# A nanobody against a bacterial zinc ribbon protein

A helical tryptophan, met by all three CDR loops of the starting nanobody, marks this site on a bacterial putative zinc ribbon domain-containing protein. All structures and binding effects here come from calculation rather than experiment.

Target: MAEFCHSCGASLADPSMKGPSAQYCKYCTDATGKLRPPAEVQKGIAQWLKSWQPGITEEQAMDRAGHYMKAMPAWAEK

Starting nanobody: DVQLVESGGGLVQPGGSLRLSCAASGRDFSIYAYGWFRQAPGKAREFVVAITPNGVTIDAVSLEGRFTISRDNAKNTVYLQINSLRPEDTAVYYCASPRNGRPGGEDPDDDSLYWGQGTLVTVSS

Predicted starting complex, target first:
């Protein structure tokens, strides 16, 4: 069991985040534990970012979510 | 209950540096994200930077890397290092944290943030 979701960085020590995957939280996988497409994960992170920053546009939230994902093990290039 | 207490604000000259602290209590610090916002006089509160439970940072694009967040899980404390200070950085700086520990999911019952009371930073020559 990883300590953090390799897709979004959520703590897997939080029981409410656990799903069928040892490496990804329940919000980043489908019911079988397969990682969701990057565009779906990006939308979820954008929604979380909008809760921090009321008033940012959807385009701004999606762009920032994309930059955030590049820091994650599942989505990092190189 | 959850408390966030900011400190380290003050009067600084342009070009200077300042380090703000946010002491957190009331829950397991290590599993939550923390961030900094600021509100200049007459302006809306704006996001500055956040750090995830696993140490990854999210920066506001327009701040040119002058703001660095870090966390010390042993001290339950988050820091904001502000470099190359400018008069437009004058604002009340707030520490904030989501009610749940996840960056990427939604939960209708967990859409609010905890907030500190703020610490004032004034940049003037």

That tryptophan is target Trp48, with Trp52 a helical turn away. Numbering is sequential along each chain, not by an antibody scheme. Every mutation is made in the best nanobody so far, called the template.

## Trial 1

Gly101 to Thr leaves predicted affinity about the same. The CDR3 glycine grazes target Ala10 and Ser11, while threonine rests against target Asp14 and hydrogen-bonds to it. The bond brings no clear benefit, and the template stays.

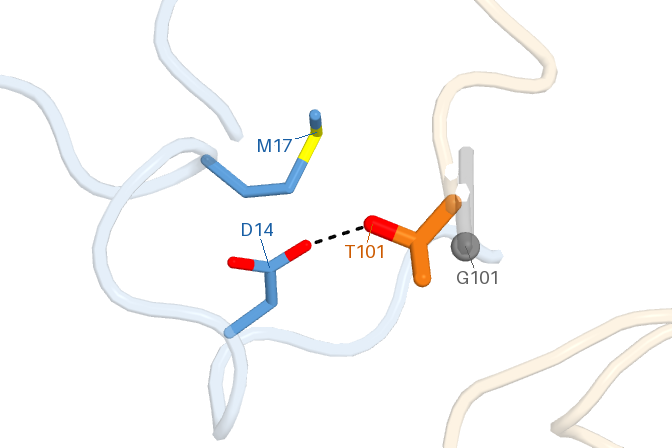
Gly101 to Thr near target Asp14 and Met17, with the old residue gray, the new orange and the target blue. In every panel, a dashed line is a polar contact in that particular model; only those that persist from model to model count as bonds in the text.

## Trial 2

Leu113 to Tyr is disfavored by the calculation. The CDR3 leucine lies against target Trp52. The variant cannot be placed reliably, so a poor fit for the larger ring is only a guess. Leucine stays.

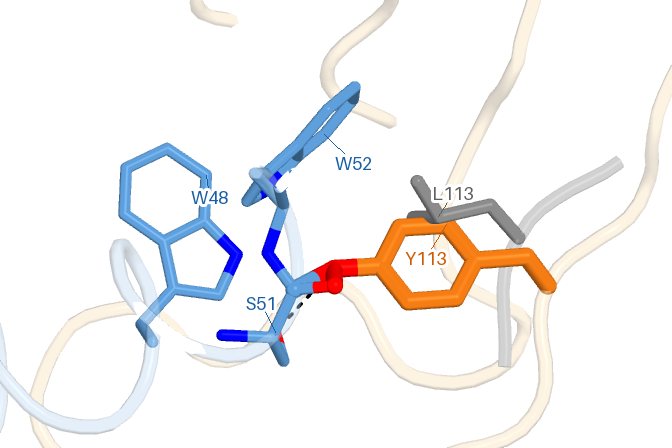
Leu113 to Tyr with target Trp48, Ser51 and Trp52.

## Trial 3

Ala33 to Gly with Leu113 to Tyr lowers predicted affinity. Glycine removes the CDR1 methyl group that meets target Trp48 and Trp52, but the pose is again uncertain. Tyrosine is already disfavored alone, leaving glycine's effect unclear. Neither is kept.

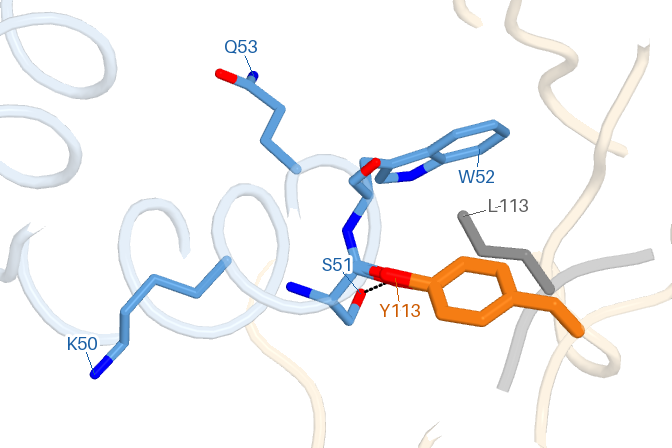
Leu113 to Tyr with target Lys50, Ser51, Trp52 and Gln53.

## Trial 4

Ser97 to Leu is neutral in the calculation and is dropped. The CDR3 serine brushes target Trp52, and leucine finds no lasting partner. Elsewhere, the backbone of binder Asp59 gains a hydrogen bond to target Arg64, while binder Pro103 leaves target Ala10.

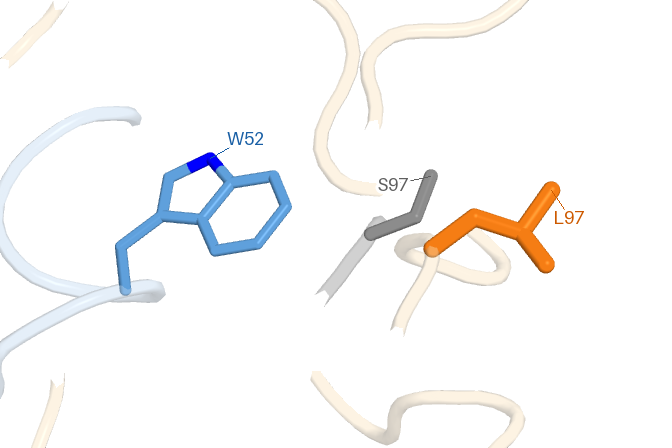
Ser97 to Leu with target Trp52.

## Trial 5

Pro53 to Val with Gly104 to Arg makes little difference to predicted affinity. In CDR2, valine trades target Phe4 for Ser11. In CDR3, where glycine makes only glancing contact, arginine reaches target Cys8, Tyr27, Cys28 and Gly44 and hydrogen-bonds to the Tyr27 backbone. Binder Ala33 loses target Trp48, so gains and losses may cancel. The template stands.

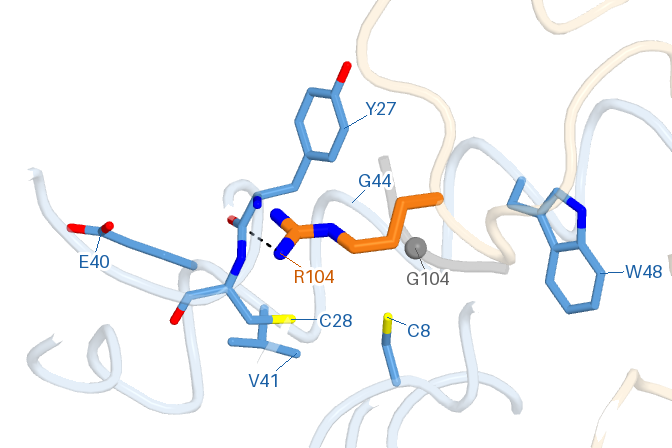
Gly104 to Arg with target residues including Cys8, Tyr27, Cys28 and Gly44.

## Trial 6

Ile58 to Phe is favored by the calculation. This CDR2 position keeps target Trp48 and Leu49 and exchanges Tyr68 for Trp52. A broad aromatic ring plausibly suits the paired tryptophans better than a branched chain. Binder Phe47 also gains target Trp52 as binder Leu113 loses it, and binder Asp59 forms a salt bridge with target Arg64. Phe58 enters the template.

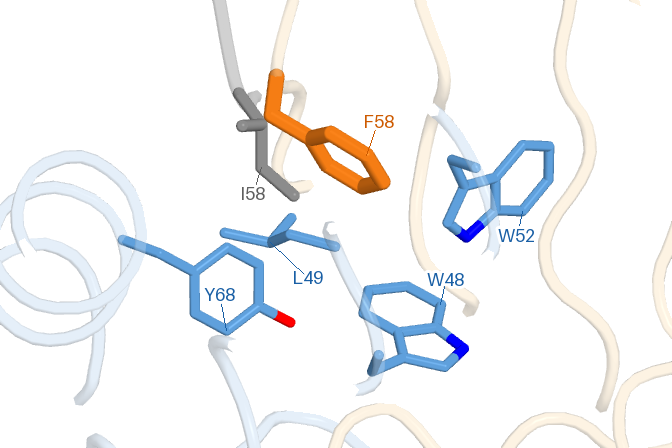
Ile58 to Phe with target Trp48, Leu49, Trp52 and Tyr68.

## Trial 7

With Ile31 to Tyr, the nanobody is expected to be a stronger binder. The CDR1 isoleucine touches target Ser11 and Asp14, whereas tyrosine lies along Ala13, Asp14 and Pro15 and hydrogen-bonds to the Ala13 backbone. A ring with a polar tip seems suited to this stretch, even though binder Asp59 loses its bonds to target Arg64. Tyr31 is carried forward.

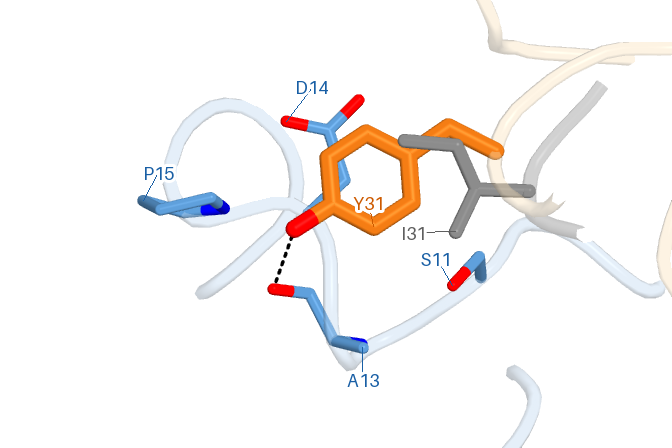
Ile31 to Tyr with target Ser11, Ala13, Asp14 and Pro15.

## Trial 8

Asp111 to Trp leaves predicted affinity level. The CDR3 aspartate skims target Gln47 and Ser51, while tryptophan covers both and Trp48. Binder Asp59 also regains target Arg64. The added contact yields no net advantage, and the mutation is dropped.

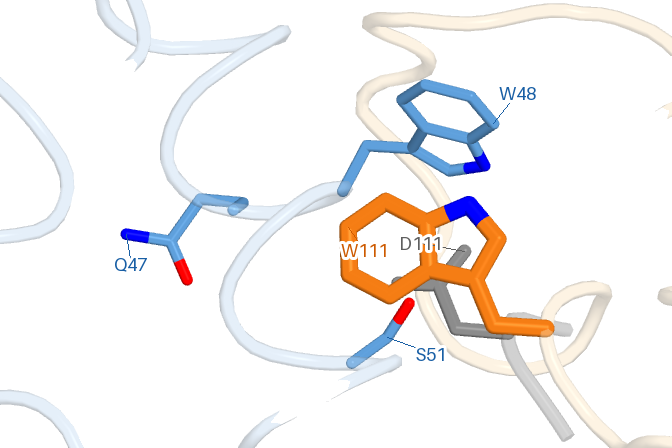
Asp111 to Trp with target Gln47, Trp48 and Ser51.

## Trial 9

Gly101 to Ser with Asp111 to Asn raises predicted affinity. Both CDR3 positions move beyond marginal contact: serine hydrogen-bonds to target Asp14, and asparagine settles against target Ser51. Either could contribute, although threonine bonded to Asp14 without benefit in an earlier template. Both mutations are kept.

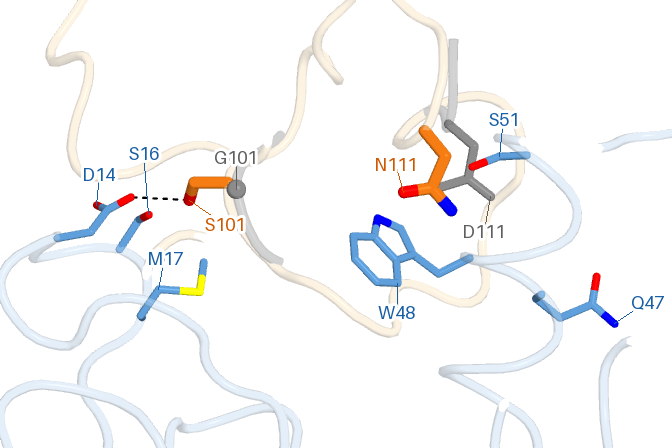
Gly101 to Ser and Asp111 to Asn with target residues including Asp14, Gln47 and Ser51.

## Trial 10

The calculation favors Thr52 to Ala. The CDR2 threonine meets target Trp48 and Tyr68, while alanine retains only Tyr68. Trimming may relieve crowding or avoid burying a hydroxyl among aromatic rings, though the contacts alone do not explain the gain. Ala52 joins the template.

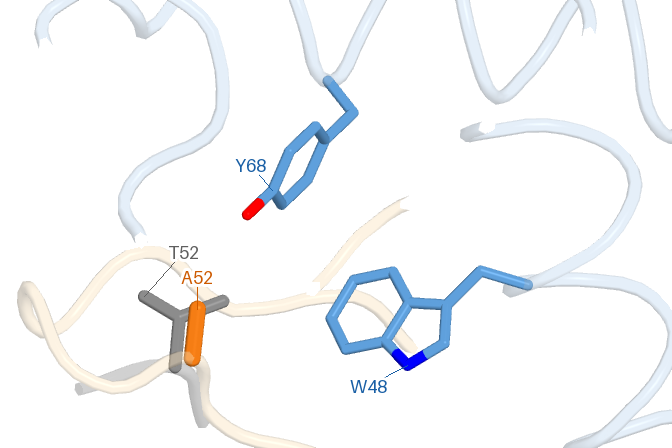
Thr52 to Ala with target Trp48 and Tyr68.

## Trial 11

After Gly104 to Ala, predicted affinity is essentially unchanged. Glycine grazes target Gly44, Ile45 and Trp48, and the added methyl fits against Cys8 and Ile45. Binder Glu106 loses target Gly44, perhaps offsetting this. Glycine stays.

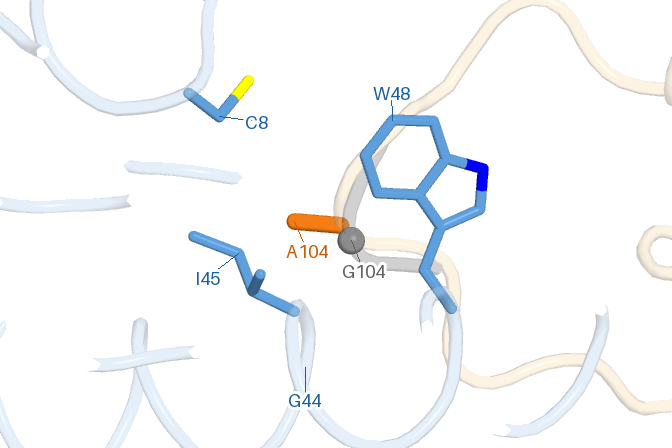
Gly104 to Ala with target Cys8, Gly44, Ile45 and Trp48.

## Trial 12

Asn100 to Met is strongly disfavored by the calculation. The CDR3 asparagine only brushes target Met17, and methionine holds no stable contact. Binder Glu106 loses target Gly44, but that also happens in neutral trial 11. The contacts leave the drop unexplained; asparagine, which stays, may support the loop's shape.

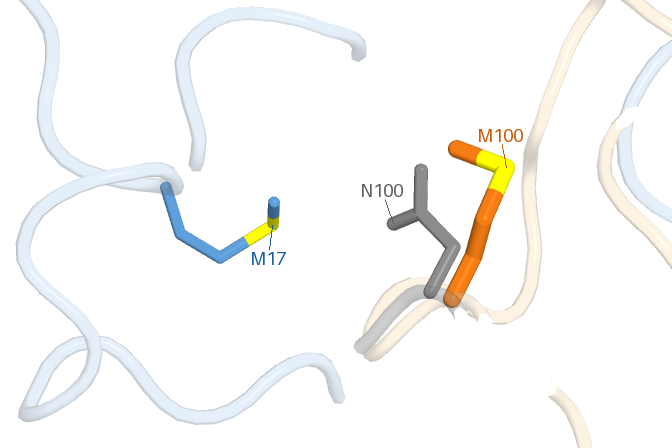
Asn100 to Met with target Met17.

## Trial 13

Tyr31 to Leu is expected to give a much weaker binder. Leucine still meets target Ala13 and Asp14 but loses Pro15 and the backbone hydrogen bond. Hydrophobic bulk apparently cannot replace tyrosine's reach and hydroxyl, and the template keeps Tyr31.

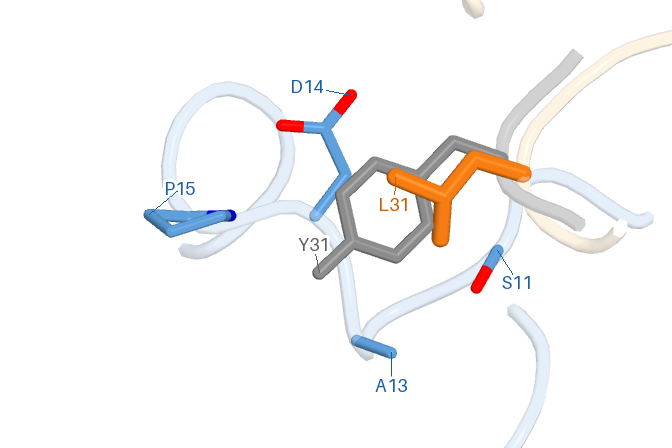
Tyr31 to Leu with target Ser11, Ala13, Asp14 and Pro15.

## Trial 14

With Asn54 to His and Asn111 to Asp, predicted affinity is far lower. In CDR2, histidine keeps target Phe4 and Gly9 and adds Tyr68 and Met72, while binder Val56 loses Met72. Aspartate keeps target Ser51 but restores a negative charge. Crowding, charge or both could be responsible, and neither mutation is retained.

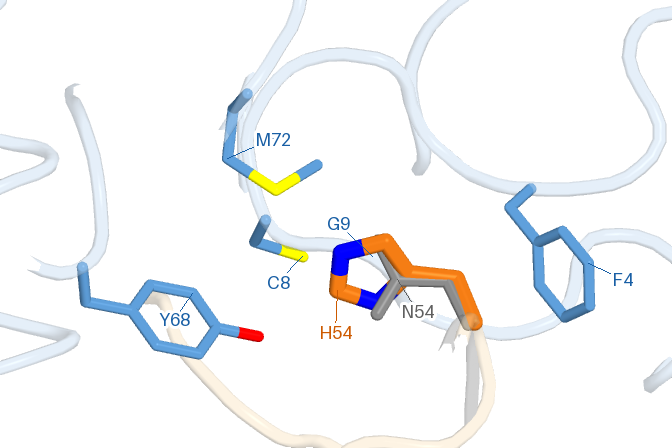
Asn54 to His with target Phe4, Cys8, Gly9, Tyr68 and Met72.

## Trial 15

The calculation disfavors Pro53 to Ser. Proline lightly contacts target Phe4, Gly9 and Ser11, and serine hydrogen-bonds to the Gly9 backbone. Since valine was tolerated in an earlier pair, nonpolar character may matter more here than that bond. Proline stays.

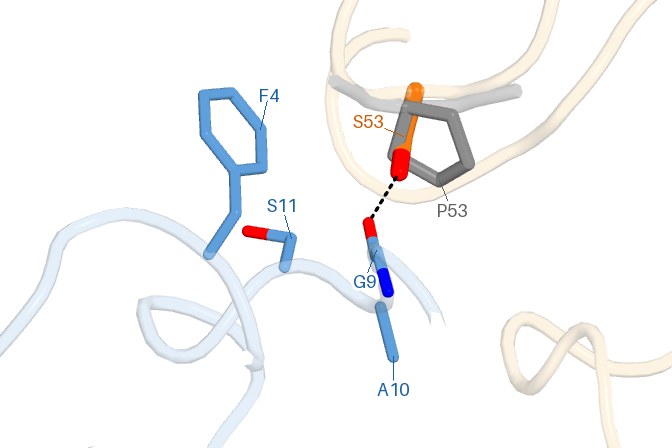
Pro53 to Ser with target Phe4, Gly9, Ala10 and Ser11.

## Trial 16

Gly104 to Asp has little effect on predicted affinity. Aspartate firms up glycine's faint contact with target Gly44, whose backbone gains a hydrogen bond to that of binder Gly105. The position appears permissive, and the template is unchanged.

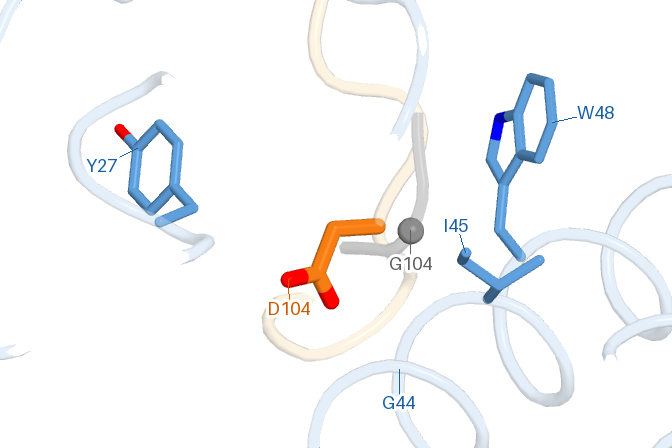
Gly104 to Asp with target Tyr27, Gly44, Ile45 and Trp48.

## Trial 17

Pro103 to Asp sharply lowers predicted affinity. The CDR3 proline nestles against target Cys8, Ala10 and Trp48, whereas aspartate hardly reaches Trp48. Binder Arg102 takes over the other contacts, and binder Asn111 loses target Ser51. A charge probably suits this nonpolar patch poorly, and losing the rigid ring may reshape the loop. Proline is retained.

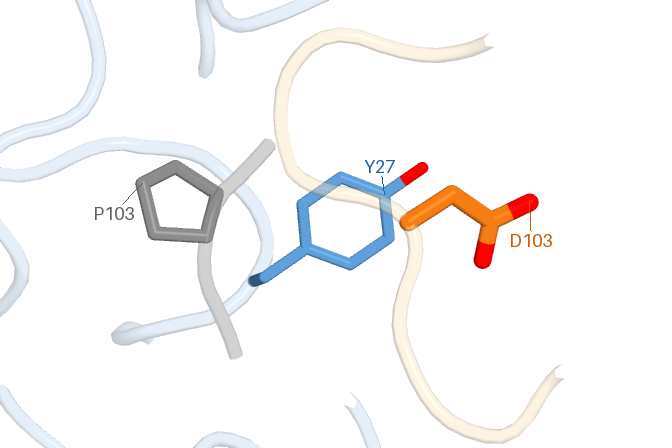
Pro103 to Asp with target Tyr27, the old binder overlaid on the new pose.

## Trial 18

Tyr31 to Asp with Asn54 to Asp is heavily disfavored by the calculation. Binder Asp31 hydrogen-bonds to target Ser11 but gives up Ala13 and Pro15 and sits near the like charge of target Asp14. Binder Asp54 keeps target Phe4 and Gly9. Repulsion and the lost ring are plausible causes, though neither mutation is tested alone. Both are discarded.

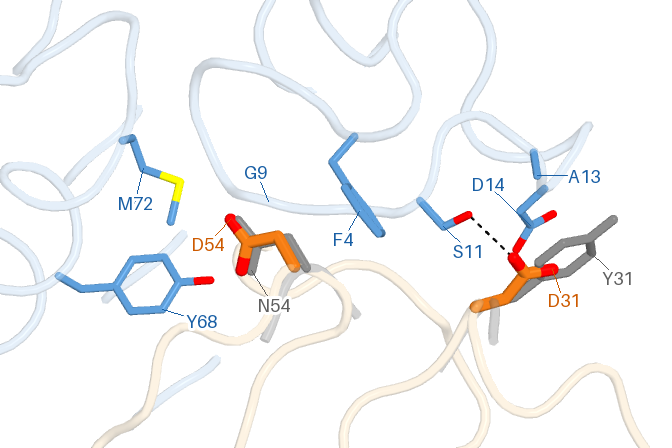
Tyr31 to Asp and Asn54 to Asp with target residues including Phe4, Gly9, Ser11 and Asp14.

## The resulting design

The best design is the template from trial 10: DVQLVESGGGLVQPGGSLRLSCAASGRDFSYYAYGWFRQAPGKAREFVVAIAPNGVTFDAVSLEGRFTISRDNAKNTVYLQINSLRPEDTAVYYCASPRNSRPGGEDPDDNSLYWGQGTLVTVSS

It carries Ile31 to Tyr, Thr52 to Ala, Ile58 to Phe, Gly101 to Ser and Asp111 to Asn. Its predicted affinity is far higher than the starting nanobody's, and its interface is modelled with confidence.

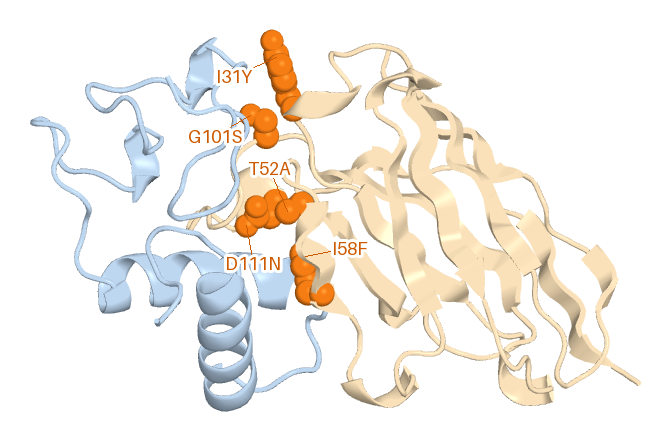
The final complex, with the target pale blue, the binder pale orange and mutated side chains as orange spheres.

## What this target wants

The predictions favor a nonpolar core around target Trp48, Trp52 and Tyr68. The binder supplies aromatic Phe58, which reaches all of them in the final model, small Ala52 beside Tyr68, and Pro103 against Trp48. Its framework residues Phe37 and Phe47 help cover target Trp52.

Along target Ala13 to Pro15, the calculation prefers binder Tyr31, which offers both a ring and a hydrogen bond. Uncharged polar Ser101 and Asn111 are favored as a pair, and binder Asn100 and Pro53 are worth keeping despite their sparse contacts.

In the binder, the predictions argue against aspartate at 103, leucine at 31, methionine at 100, serine at 53, tyrosine at 113 and, less certainly, negative charge near target Asp14 or replacing Asn54. Extra contact from larger residues at 104, or tryptophan at 111, brings no predicted gain.